# Side-chain replacements in a nanobody designed against an Arthrobacter DUF7793 protein

A helix-borne glutamate, met by all three binding loops of the starting nanobody, marks this site on the DUF7793 domain-containing protein from Arthrobacter. All structures and binding effects described here come from computed models of the complex, not from measurement.

Target sequence: MVQQGTRTRYQLEDAGNYVRLTWCPKITIDARDVVSAAEAITALSPERSRPLVMSIGVAEHITPEARQLLIRNICSSRTAIIGADDVGRVLTAFTHRSVTPTRYFTTTEEALDWVLDDTGEHPSIFGESYGVQKAFTSKMLDGVLWVRWTQPFHIDAAVAENIVLRAEFMNPTSCPPMLLELREVMSATDKAMRILADGLNIKALAVVSADLREKRLITSYKQRAYPPYPTLRFNTIKEARRWLDLIPEP

Starting nanobody: QVQLVESGGGMVQPGGSLRLSCAASGFTFSNHRMSWVRRAPGKGPEWVSDISSVFNVIYYADSVKGRFTISRDNAKNTLYLQMNSLKPEDTALYYCVKTDYSGDTKYYSWGQGTQVTVSS

In silico complex, binder last:
């Protein structure tokens, strides 16, 4: 028997090439609201491949527990948040830590332009990490989890946590090989190395770096963090891919 | 067609244990919040426990916390309720419930229920 139940605190719409979620105004968004919304979006878009447009209006607060769930949200390829003003921008600033590419807008036009942009890099399961100073990008390519640095950077605990969360998002049920392209990475903290070694669910790590200074960083990683997967450094992507192809399938 | 078939009910003495199962078919089990709801004689429905489809968030009614454990096996399309330290007030018809969403509204699909009787 199917029975109509209770009202949710949001309105969900299927817009075809994207999903729209509109929060009720003047509410405190709590963990139950976020779980309910994620379930509803997943039921509507089970492949999790469509962009999400989320209107927060004049939301009063997002509880700490709800923020943690939103950071781990994997129900969309990209999320554009539409709010009224800078209060909404501050309220949602924590989403810079989200595993799903997320950006805040004050106009629907700008939100749709960004969230539906399919030039070159497509919004599927690929994305940019905005909250980590745009330090790296990630994608799945031919069964390999590819992570590339886009600018010089120091790897601290926060960056390492974001990489781990991103890898989990890209492959929540599998254990892929990972190819990591270094580009002038200047250091990594001991805590960051342990977070990567303990948290990455991958079967092998191939690090591409032509800079011999980065060779010492990889040696330190292996000797101090003791990653539970084979880790090797290569001068070129071609060499790294060849090695990863030799890693046995489970 | 959605089907929810409960089993594992029966008679048990106070302090005993039972494990309820709900076999689900006709929908993608892993995408839906699943719940156990009970209806005691002369009373309305009580939501005993929920398990979400995302994040595996679990709820228990205060009356069963620490005694009941909800779980799901998505590979077998089966929902479970382990009931320990059973009391006479746990006597009820226990339903497996599937949650759906449309617009701003939740919808519920119910099984036929399995009887649990705790007799002193």
């Amino acid at each position: 028997m199917v029975q109509q139940g209770t009202r949710t605190r949001y309105q969900l719409e299927d817009a075809g090439n994207y999903v729209r979620l509109t929060w009720c105004p003047k509410i405190t968004i709590d963990a139950r609201d976020v779980v309910s919304a994620a379930e509803a979006i997943t039921a509507l878009s089970p492949e999790r491949s469509r962009p999400l447009v989320m209107s927060i209006g004049v939301a009063e607060h997002i509880t700490p527990e709800a923020r943690q769930l939103l950071i781990r949200n994997i129900c969309s390829s990209r999320t554009a948040i539409i709010g009224a003003d800078d209060v909404g921008r501050v309220l949602t600033a924590f989403t810079h830590r989200s595993v799903t590419p997320t950006r805040y807008f004050t106009t629907t036009e700008e939100a749709l332009d960004w969230v539906l942009d399919d030039t070159g890099e497509h919004p599927s399961i690929f994305g940019e990490s905005y909250g980590v100073q745009k330090a790296f990008t990630s994608k799945m390519l031919d069964g390999v989890l590819w992570v590339r640095w886009t600018q010089p950077f120091h790897i601290d605990a926060a960056v390492a946590e974001n990489i781990v969360l991103r890898a989990e998002f890209m492959n929540p049920t599998s254990c892929p090989p990972m190819l990591l392209e270094l580009r002038e990475v200047m250091s990594a903290t001991d805590k960051a190395m342990r977070i990567l070694a303990d948290g990455l669910n991958i079967k092998a790590l191939a690090v591409v770096s032509a800079d011999l200074r980065e060779k010492r960083l990889i040696t330190s990683y292996k000797q101090r963090a003791y990653p539970p997967y084979p880790t090797l450094r290569f001068n070129t992507i071609k060499e790294a891919r060849r090695w990863l192809d030799l890693i046995p399938e489970p | 067609q959605v089907q929810l078939v409960e089993s594992g009910g029966g008679m048990v003495q106070p302090g005993g244990s039972l494990r309820l199962s709900c076999a689900a078919s006709g929908f993608t089990f892993s995408n839906h919040r699943m719940s156990w709801v009970r209806r005691a004689p002369g009373k309305g429905p009580e939501w005993v426990s929920d398990i979400s489809s995302v994040f595996n968030v679990i709820y228990y009614a205060d009356s069963v916390k620490g005694r009941f454990t909800i779980s799901r096996d998505n590979a077998k399309n089966t929902l479970y309720l382990q009931m320990n330290s059973l009391k006479p007030e746990d006597t009820a018809l226990y339903y497996c419930v599937k949650t759906d969403y449309s617009g701003d509204t939740k919808y519920y699909s119910w099984g036929q229920g399995t009887q649990v009787t705790v007799s002193s």

Numbering is sequential along each chain and follows no antibody scheme. The target glutamate, E39, contacts nanobody residues R33 in CDR1, S53 in CDR2 and Y101 in CDR3. CDR2 also covers target V35, A38 and L69, while CDR3 runs along the target's N-terminal segment. Each variant is made from the parent sequence, the best design up to that point, and compared with it.

## 1. D104L and S109L

In CDR3, D104 forms a salt bridge with target R7, hydrogen-bonds through its backbone to T8 and rests against Q11, while S109 only grazes target M1 and V2. With leucine at both positions, predicted affinity decreases sharply. No reliable binding pose emerges, and the effects of the two replacements cannot be separated.

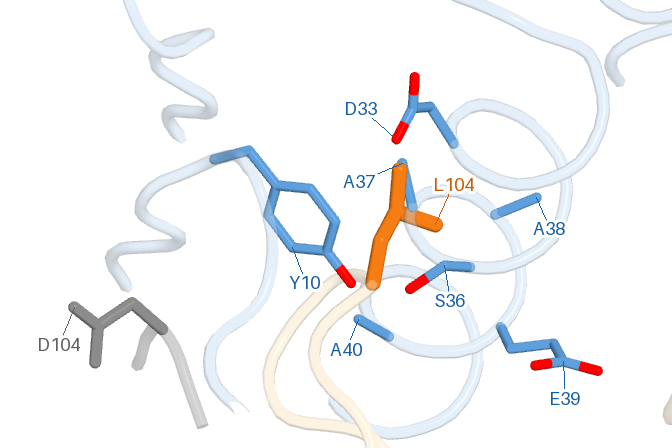
D104L overlaid on the parent's pose, with the old side chain gray, the new one orange and target residues, including Y10, S36 and E39, blue. Here and below, any dashes link polar atoms that lie close in one sampled model; only those that persist from model to model count as bonds in the text.

## 2. R33F

Phenylalanine replaces the CDR1 arginine that lies against target E39 and pairs with its charge. This is predicted to impair binding. The nanobody cannot be placed with confidence, plausibly because a neutral ring cannot supply the salt bridge.

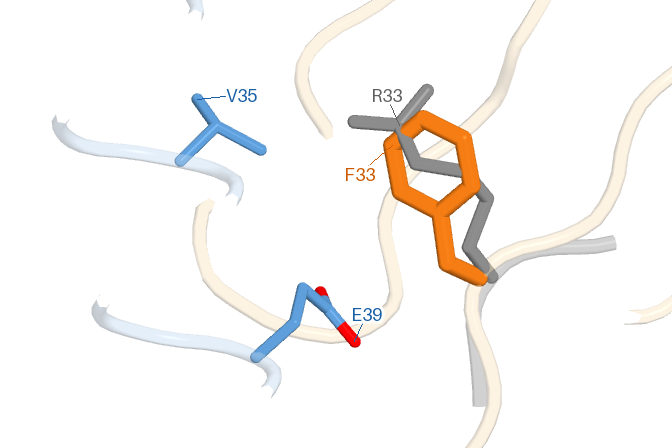
R33F beside target V35 and E39.

## 3. K106E

This replacement reverses the charge of CDR3 residue K106, which touches target T8 and pairs its backbone with G5 and T6. Predicted affinity increases, and the variant becomes the parent sequence.

E106 keeps the T6 and T8 contacts and adds a hydrogen bond to target S36, whose hydroxyl suits a carboxylate. Elsewhere, nanobody D50 gains a salt bridge with target R32, and nanobody Y59 and V57 reach R32 and L69 respectively, although some CDR3 contacts lapse. The new bond and closer seating of CDR2 may both contribute.

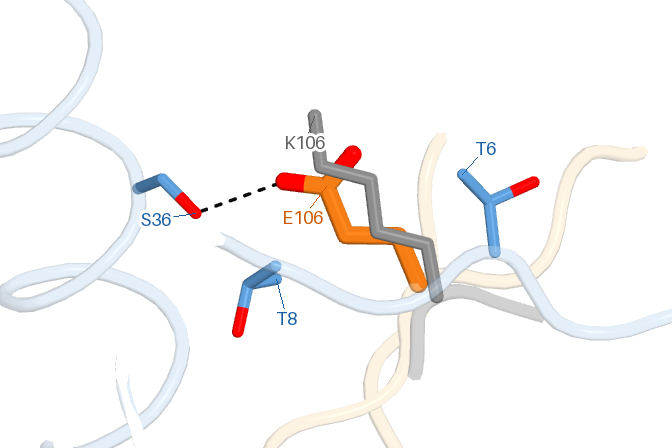
K106E with target T6, T8 and S36.

## 4. Y59F

Y59 in CDR2 leans on target R32, and phenylalanine removes only its hydroxyl. The replacement is predicted to improve binding and is carried forward. The ring now contacts target A31 and V35 as well as R32, suggesting that a fully nonpolar side chain fits this helix surface better.

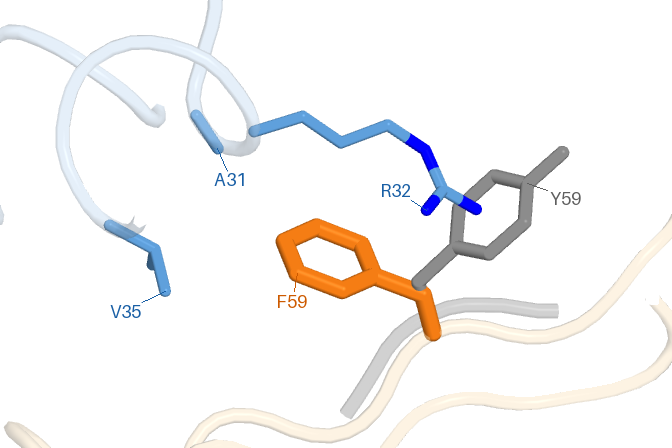
Y59F with target A31, R32 and V35.

## 5. V54P

Proline replaces V54, a CDR2 residue resting on target A38 and E39. Predicted affinity decreases, so valine stays. P54 touches target F169 instead, and nanobody R33 comes near the like charge of target R32. The constrained proline backbone may shift the loop's seat on the helix.

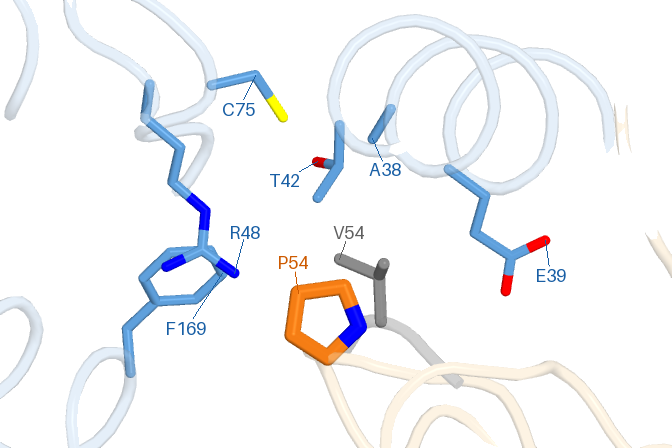
V54P with target residues including A38, E39 and F169.

## 6. S53Y

S53 in CDR2 hydrogen-bonds to target E39 through its backbone. Tyrosine here leaves predicted affinity essentially unchanged and is not retained. Y53 lies against E39, and nanobody S52 takes up a hydrogen bond to it. These gains may offset the loss of the salt bridge from nanobody D104 to target R7 and the approach of nanobody R33 to target R32.

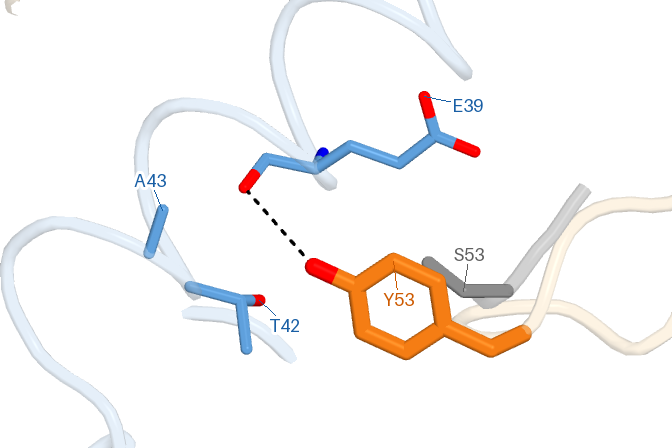
S53Y near target E39, T42 and A43.

## 7. D104G and E106R

In the parent sequence, D104 engages target R7, T8 and the strand from Y10 to L12, while E106 contacts target T6, T8 and S36. Substituting glycine and arginine, respectively, is predicted to diminish binding greatly.

G104 retains only the bonds to T8. R106 hydrogen-bonds to target G5, T6, R7 and S36, but nanobody F59 loses target A31 and V35. Lost packing may outweigh the added polar contacts, though neither replacement is isolated.

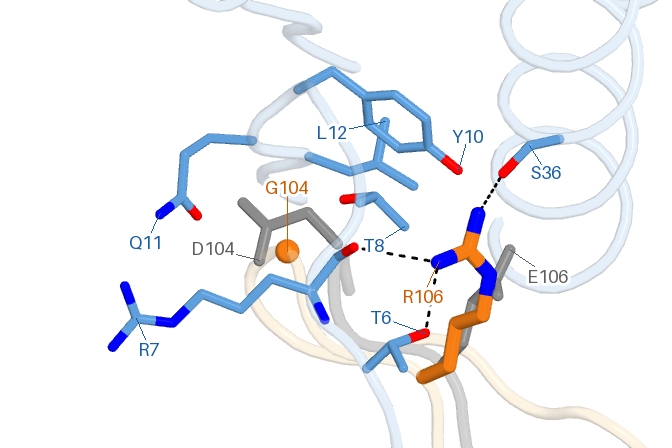
D104G and E106R with target T6 to T8, Y10 to L12 and S36.

## 8. F59R

Arginine replaces the CDR2 ring that covers target A31, R32 and V35. A large decrease in predicted affinity follows. The model yields no dependable pose, but a positive charge is probably ill suited to a nonpolar patch beside R32.

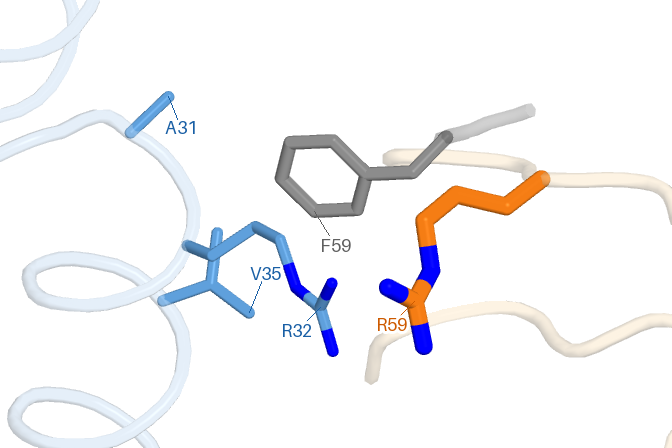
F59R with target A31, R32 and V35.

## 9. D104P and Y107D

Proline replaces D104, which contacts target R7, T8 and Y10 to L12, and aspartate replaces Y107, which lies along target Q3 to G5. The pair is predicted to impair binding severely, leaving the pose uncertain. Proline lacks a backbone amide hydrogen and aspartate lacks tyrosine's broad surface, so either could loosen CDR3.

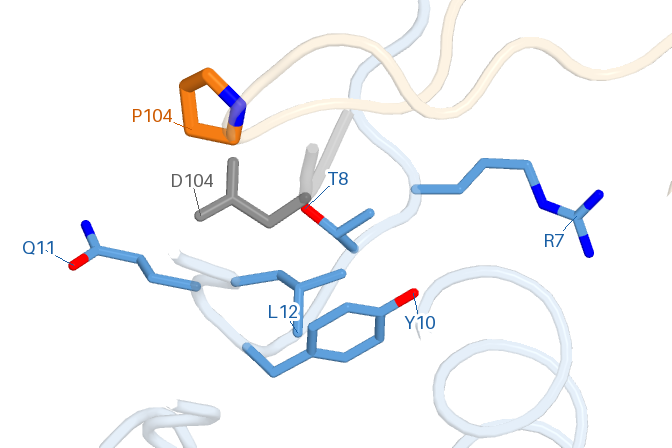
D104P with target R7, T8 and Y10 to L12.

## 10. T105D

T105 in CDR3 sits against target G5 and T6. With aspartate in its place, predicted affinity decreases steeply. D105 hydrogen-bonds to target Q4, while its neighbour D104 loses backbone pairing with target T8 and packing against Y10 and L12. The new contact appears to come at the cost of the loop's alignment.

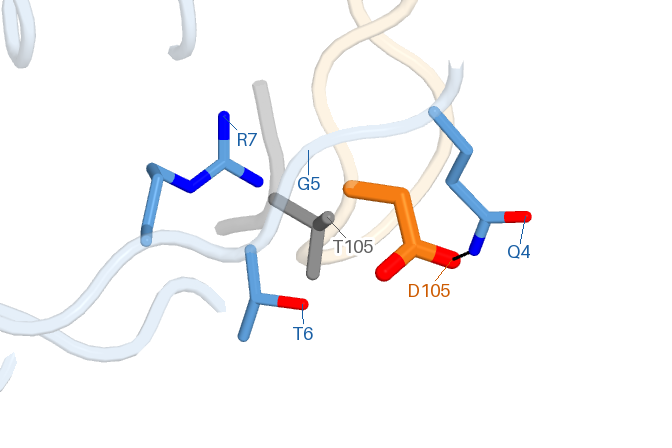
T105D alongside target Q4 to R7.

## 11. Y101F and Y107H

Nanobody Y101 hydrogen-bonds to target E39 and lies against E39 and A40, while Y107 covers target Q3 to G5. Changing them to phenylalanine and histidine is predicted to diminish binding substantially. No trustworthy pose results. Losing the Y101 hydroxyl is a plausible cause, but the smaller ring at 107 may also matter.

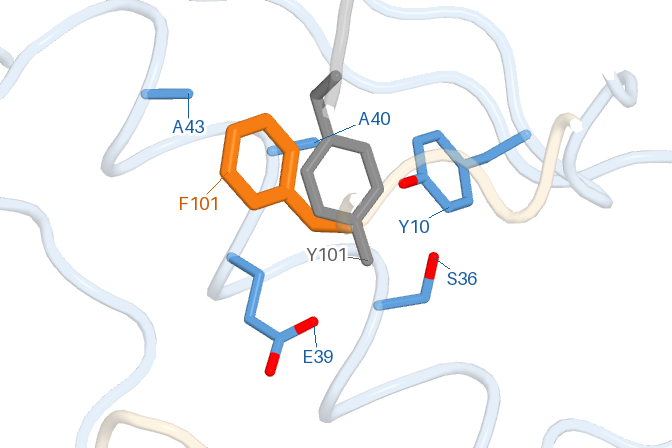
Y101F overlaid on the parent's pose, near target S36, E39 and A40.

## 12. F55M and D104A

Methionine replaces F55, which contacts target A38, L69, R72 and N73 from CDR2. Alanine replaces D104, the partner of target R7, T8 and Y10 to L12. Together they are predicted to boost binding, and both enter the parent sequence.

M55 settles against target V35, L69 and N73 and keeps a backbone bond to R72. A104 preserves the backbone bonds to target T8 and touches Y10 and Q11, so the R7 salt bridge is dispensable here. A flexible nonpolar chain may suit the surface between the helices, but neither replacement can be credited alone.

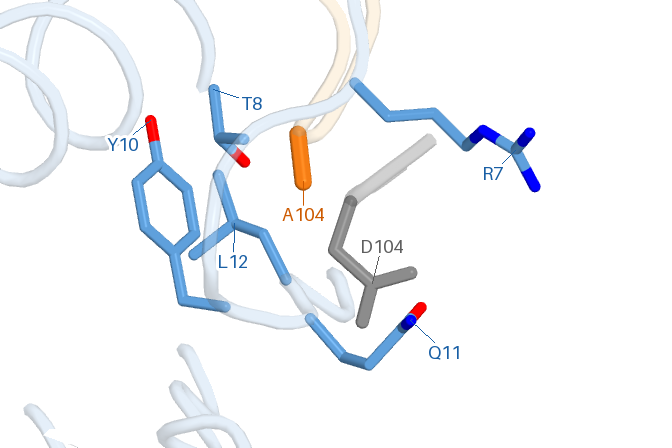
D104A with target R7, T8 and Y10 to L12.

## 13. F59Y and A104G

This variant adds a hydroxyl to F59, which covers target A31, R32 and V35, and removes the methyl of A104, which contacts target T8, Y10 and Q11. Predicted affinity decreases.

Y59 reaches only R32, as it did before variant 4. G104 merely brushes the target, and nanobody E106 loses its hold on target T6 and T8. Both poorer ring packing and a more flexible CDR3 may contribute.

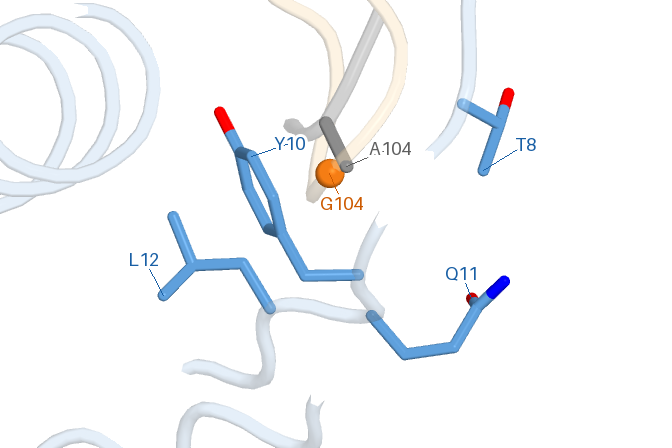
A104G with target T8 and Y10 to L12.

## 14. A104P

Nanobody A104, bonded through its backbone to target T8 and touching Y10 and Q11, becomes proline. The replacement is predicted to impair binding. P104 lies against Y10 to L12, but the T8 bonds disappear, and the backbone pairing of nanobody E106 moves from target T6 to G5. Proline's rigid ring and missing amide hydrogen probably disturb the pairing.

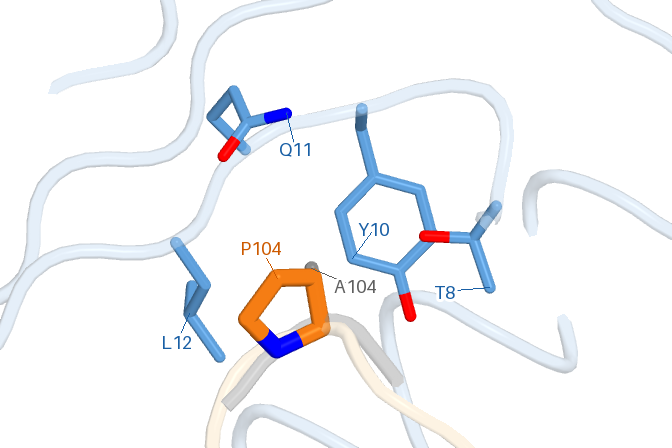
A104P with target T8 and Y10 to L12.

## 15. Y101K and S109Y

Nanobody Y101 contacts target S36, E39 and A40, whereas S109 has no consistent partner. With lysine and tyrosine in their places, predicted affinity decreases markedly.

K101 hydrogen-bonds to target Y10 and S36 instead of E39, and Y109 touches target V2. Nanobody E106 ends up near the like charge of E39, and A104 loses backbone pairing with target T8. As in variant 11, losing tyrosine at 101 is a possible cause, confounded by a second replacement.

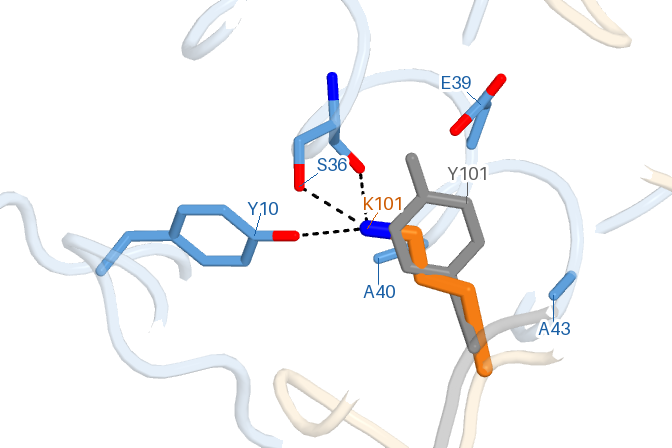
Y101K with target Y10, S36, E39, A40 and A43.

## 16. A104P and Y108D

Proline replaces A104, which contacts target T8, Y10 and Q11, and aspartate replaces Y108, which rests on target T6. The combination is predicted to diminish binding strongly, and no reliable pose is found. Since A104P alone costs less, losing the ring or adding charge at 108 probably compounds the damage.

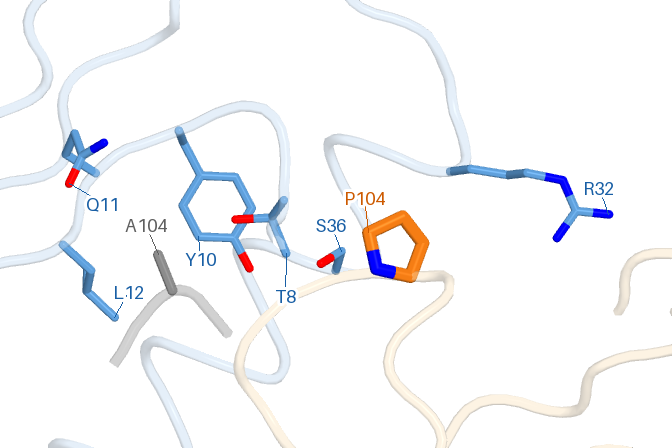
A104P overlaid on the parent's pose, near target T8 and Y10 to L12.

## 17. E106K

Nanobody E106, which pairs with the backbone of target T6, touches T8 and hydrogen-bonds to S36, reverts to lysine. Predicted affinity decreases, so glutamate stays. K106 loses the S36 bond and pairs with target G5 instead of T6, while nanobody R33 nears target R32. Together with variant 3, this suggests that glutamate helps position CDR3 against the helix.

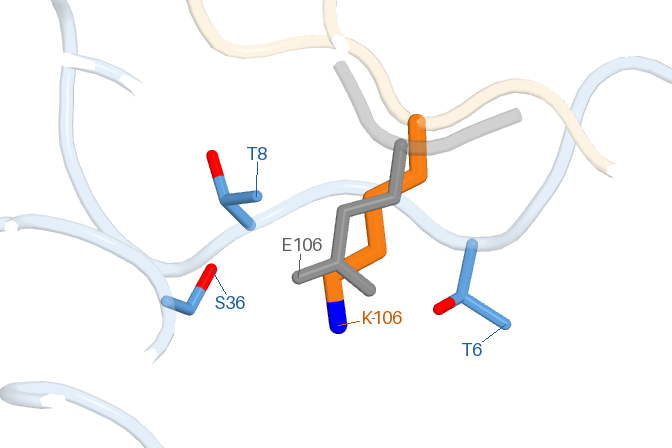
E106K with target T6, T8 and S36.

## What the predictions favor

The best design carries F55M, Y59F, D104A and E106 from the K106E replacement. Its interface is modelled with confidence, and its predicted binding is far better than that of the starting nanobody.

Final sequence: QVQLVESGGGMVQPGGSLRLSCAASGFTFSNHRMSWVRRAPGKGPEWVSDISSVMNVIFYADSVKGRFTISRDNAKNTLYLQMNSLKPEDTALYYCVKTDYSGATEYYSWGQGTQVTVSS

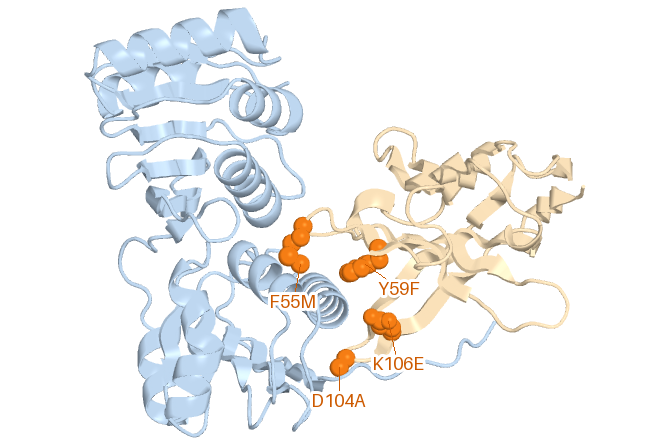
The final complex, with the target pale blue, the nanobody pale orange and side chains that differ from the start as orange spheres.

Around target E39, the predictions favor arginine at nanobody position 33 for the salt bridge and, less certainly, tyrosine at 101 for a hydrogen bond. On the adjoining helical surface they favor nonpolar CDR2 side chains: valine at 54, phenylalanine at 59 and methionine at 55, the last tested only with D104A. Nanobody V57 adds packing and D50 pairs with target R32, though neither is varied.

Along the target's N-terminal segment, the models favor a CDR3 that keeps backbone pairing with T6 and T8. That loop has alanine at 104, threonine at 105 and a glutamate at 106 that reaches target S36, with tyrosines at 107 and 108 supported only by paired replacements. The predictions disfavor proline at 54 or 104, arginine or tyrosine at 59, aspartate at 105 and lysine at 106. Glycine and leucine at 104 also fare poorly, though only ever tested alongside another change.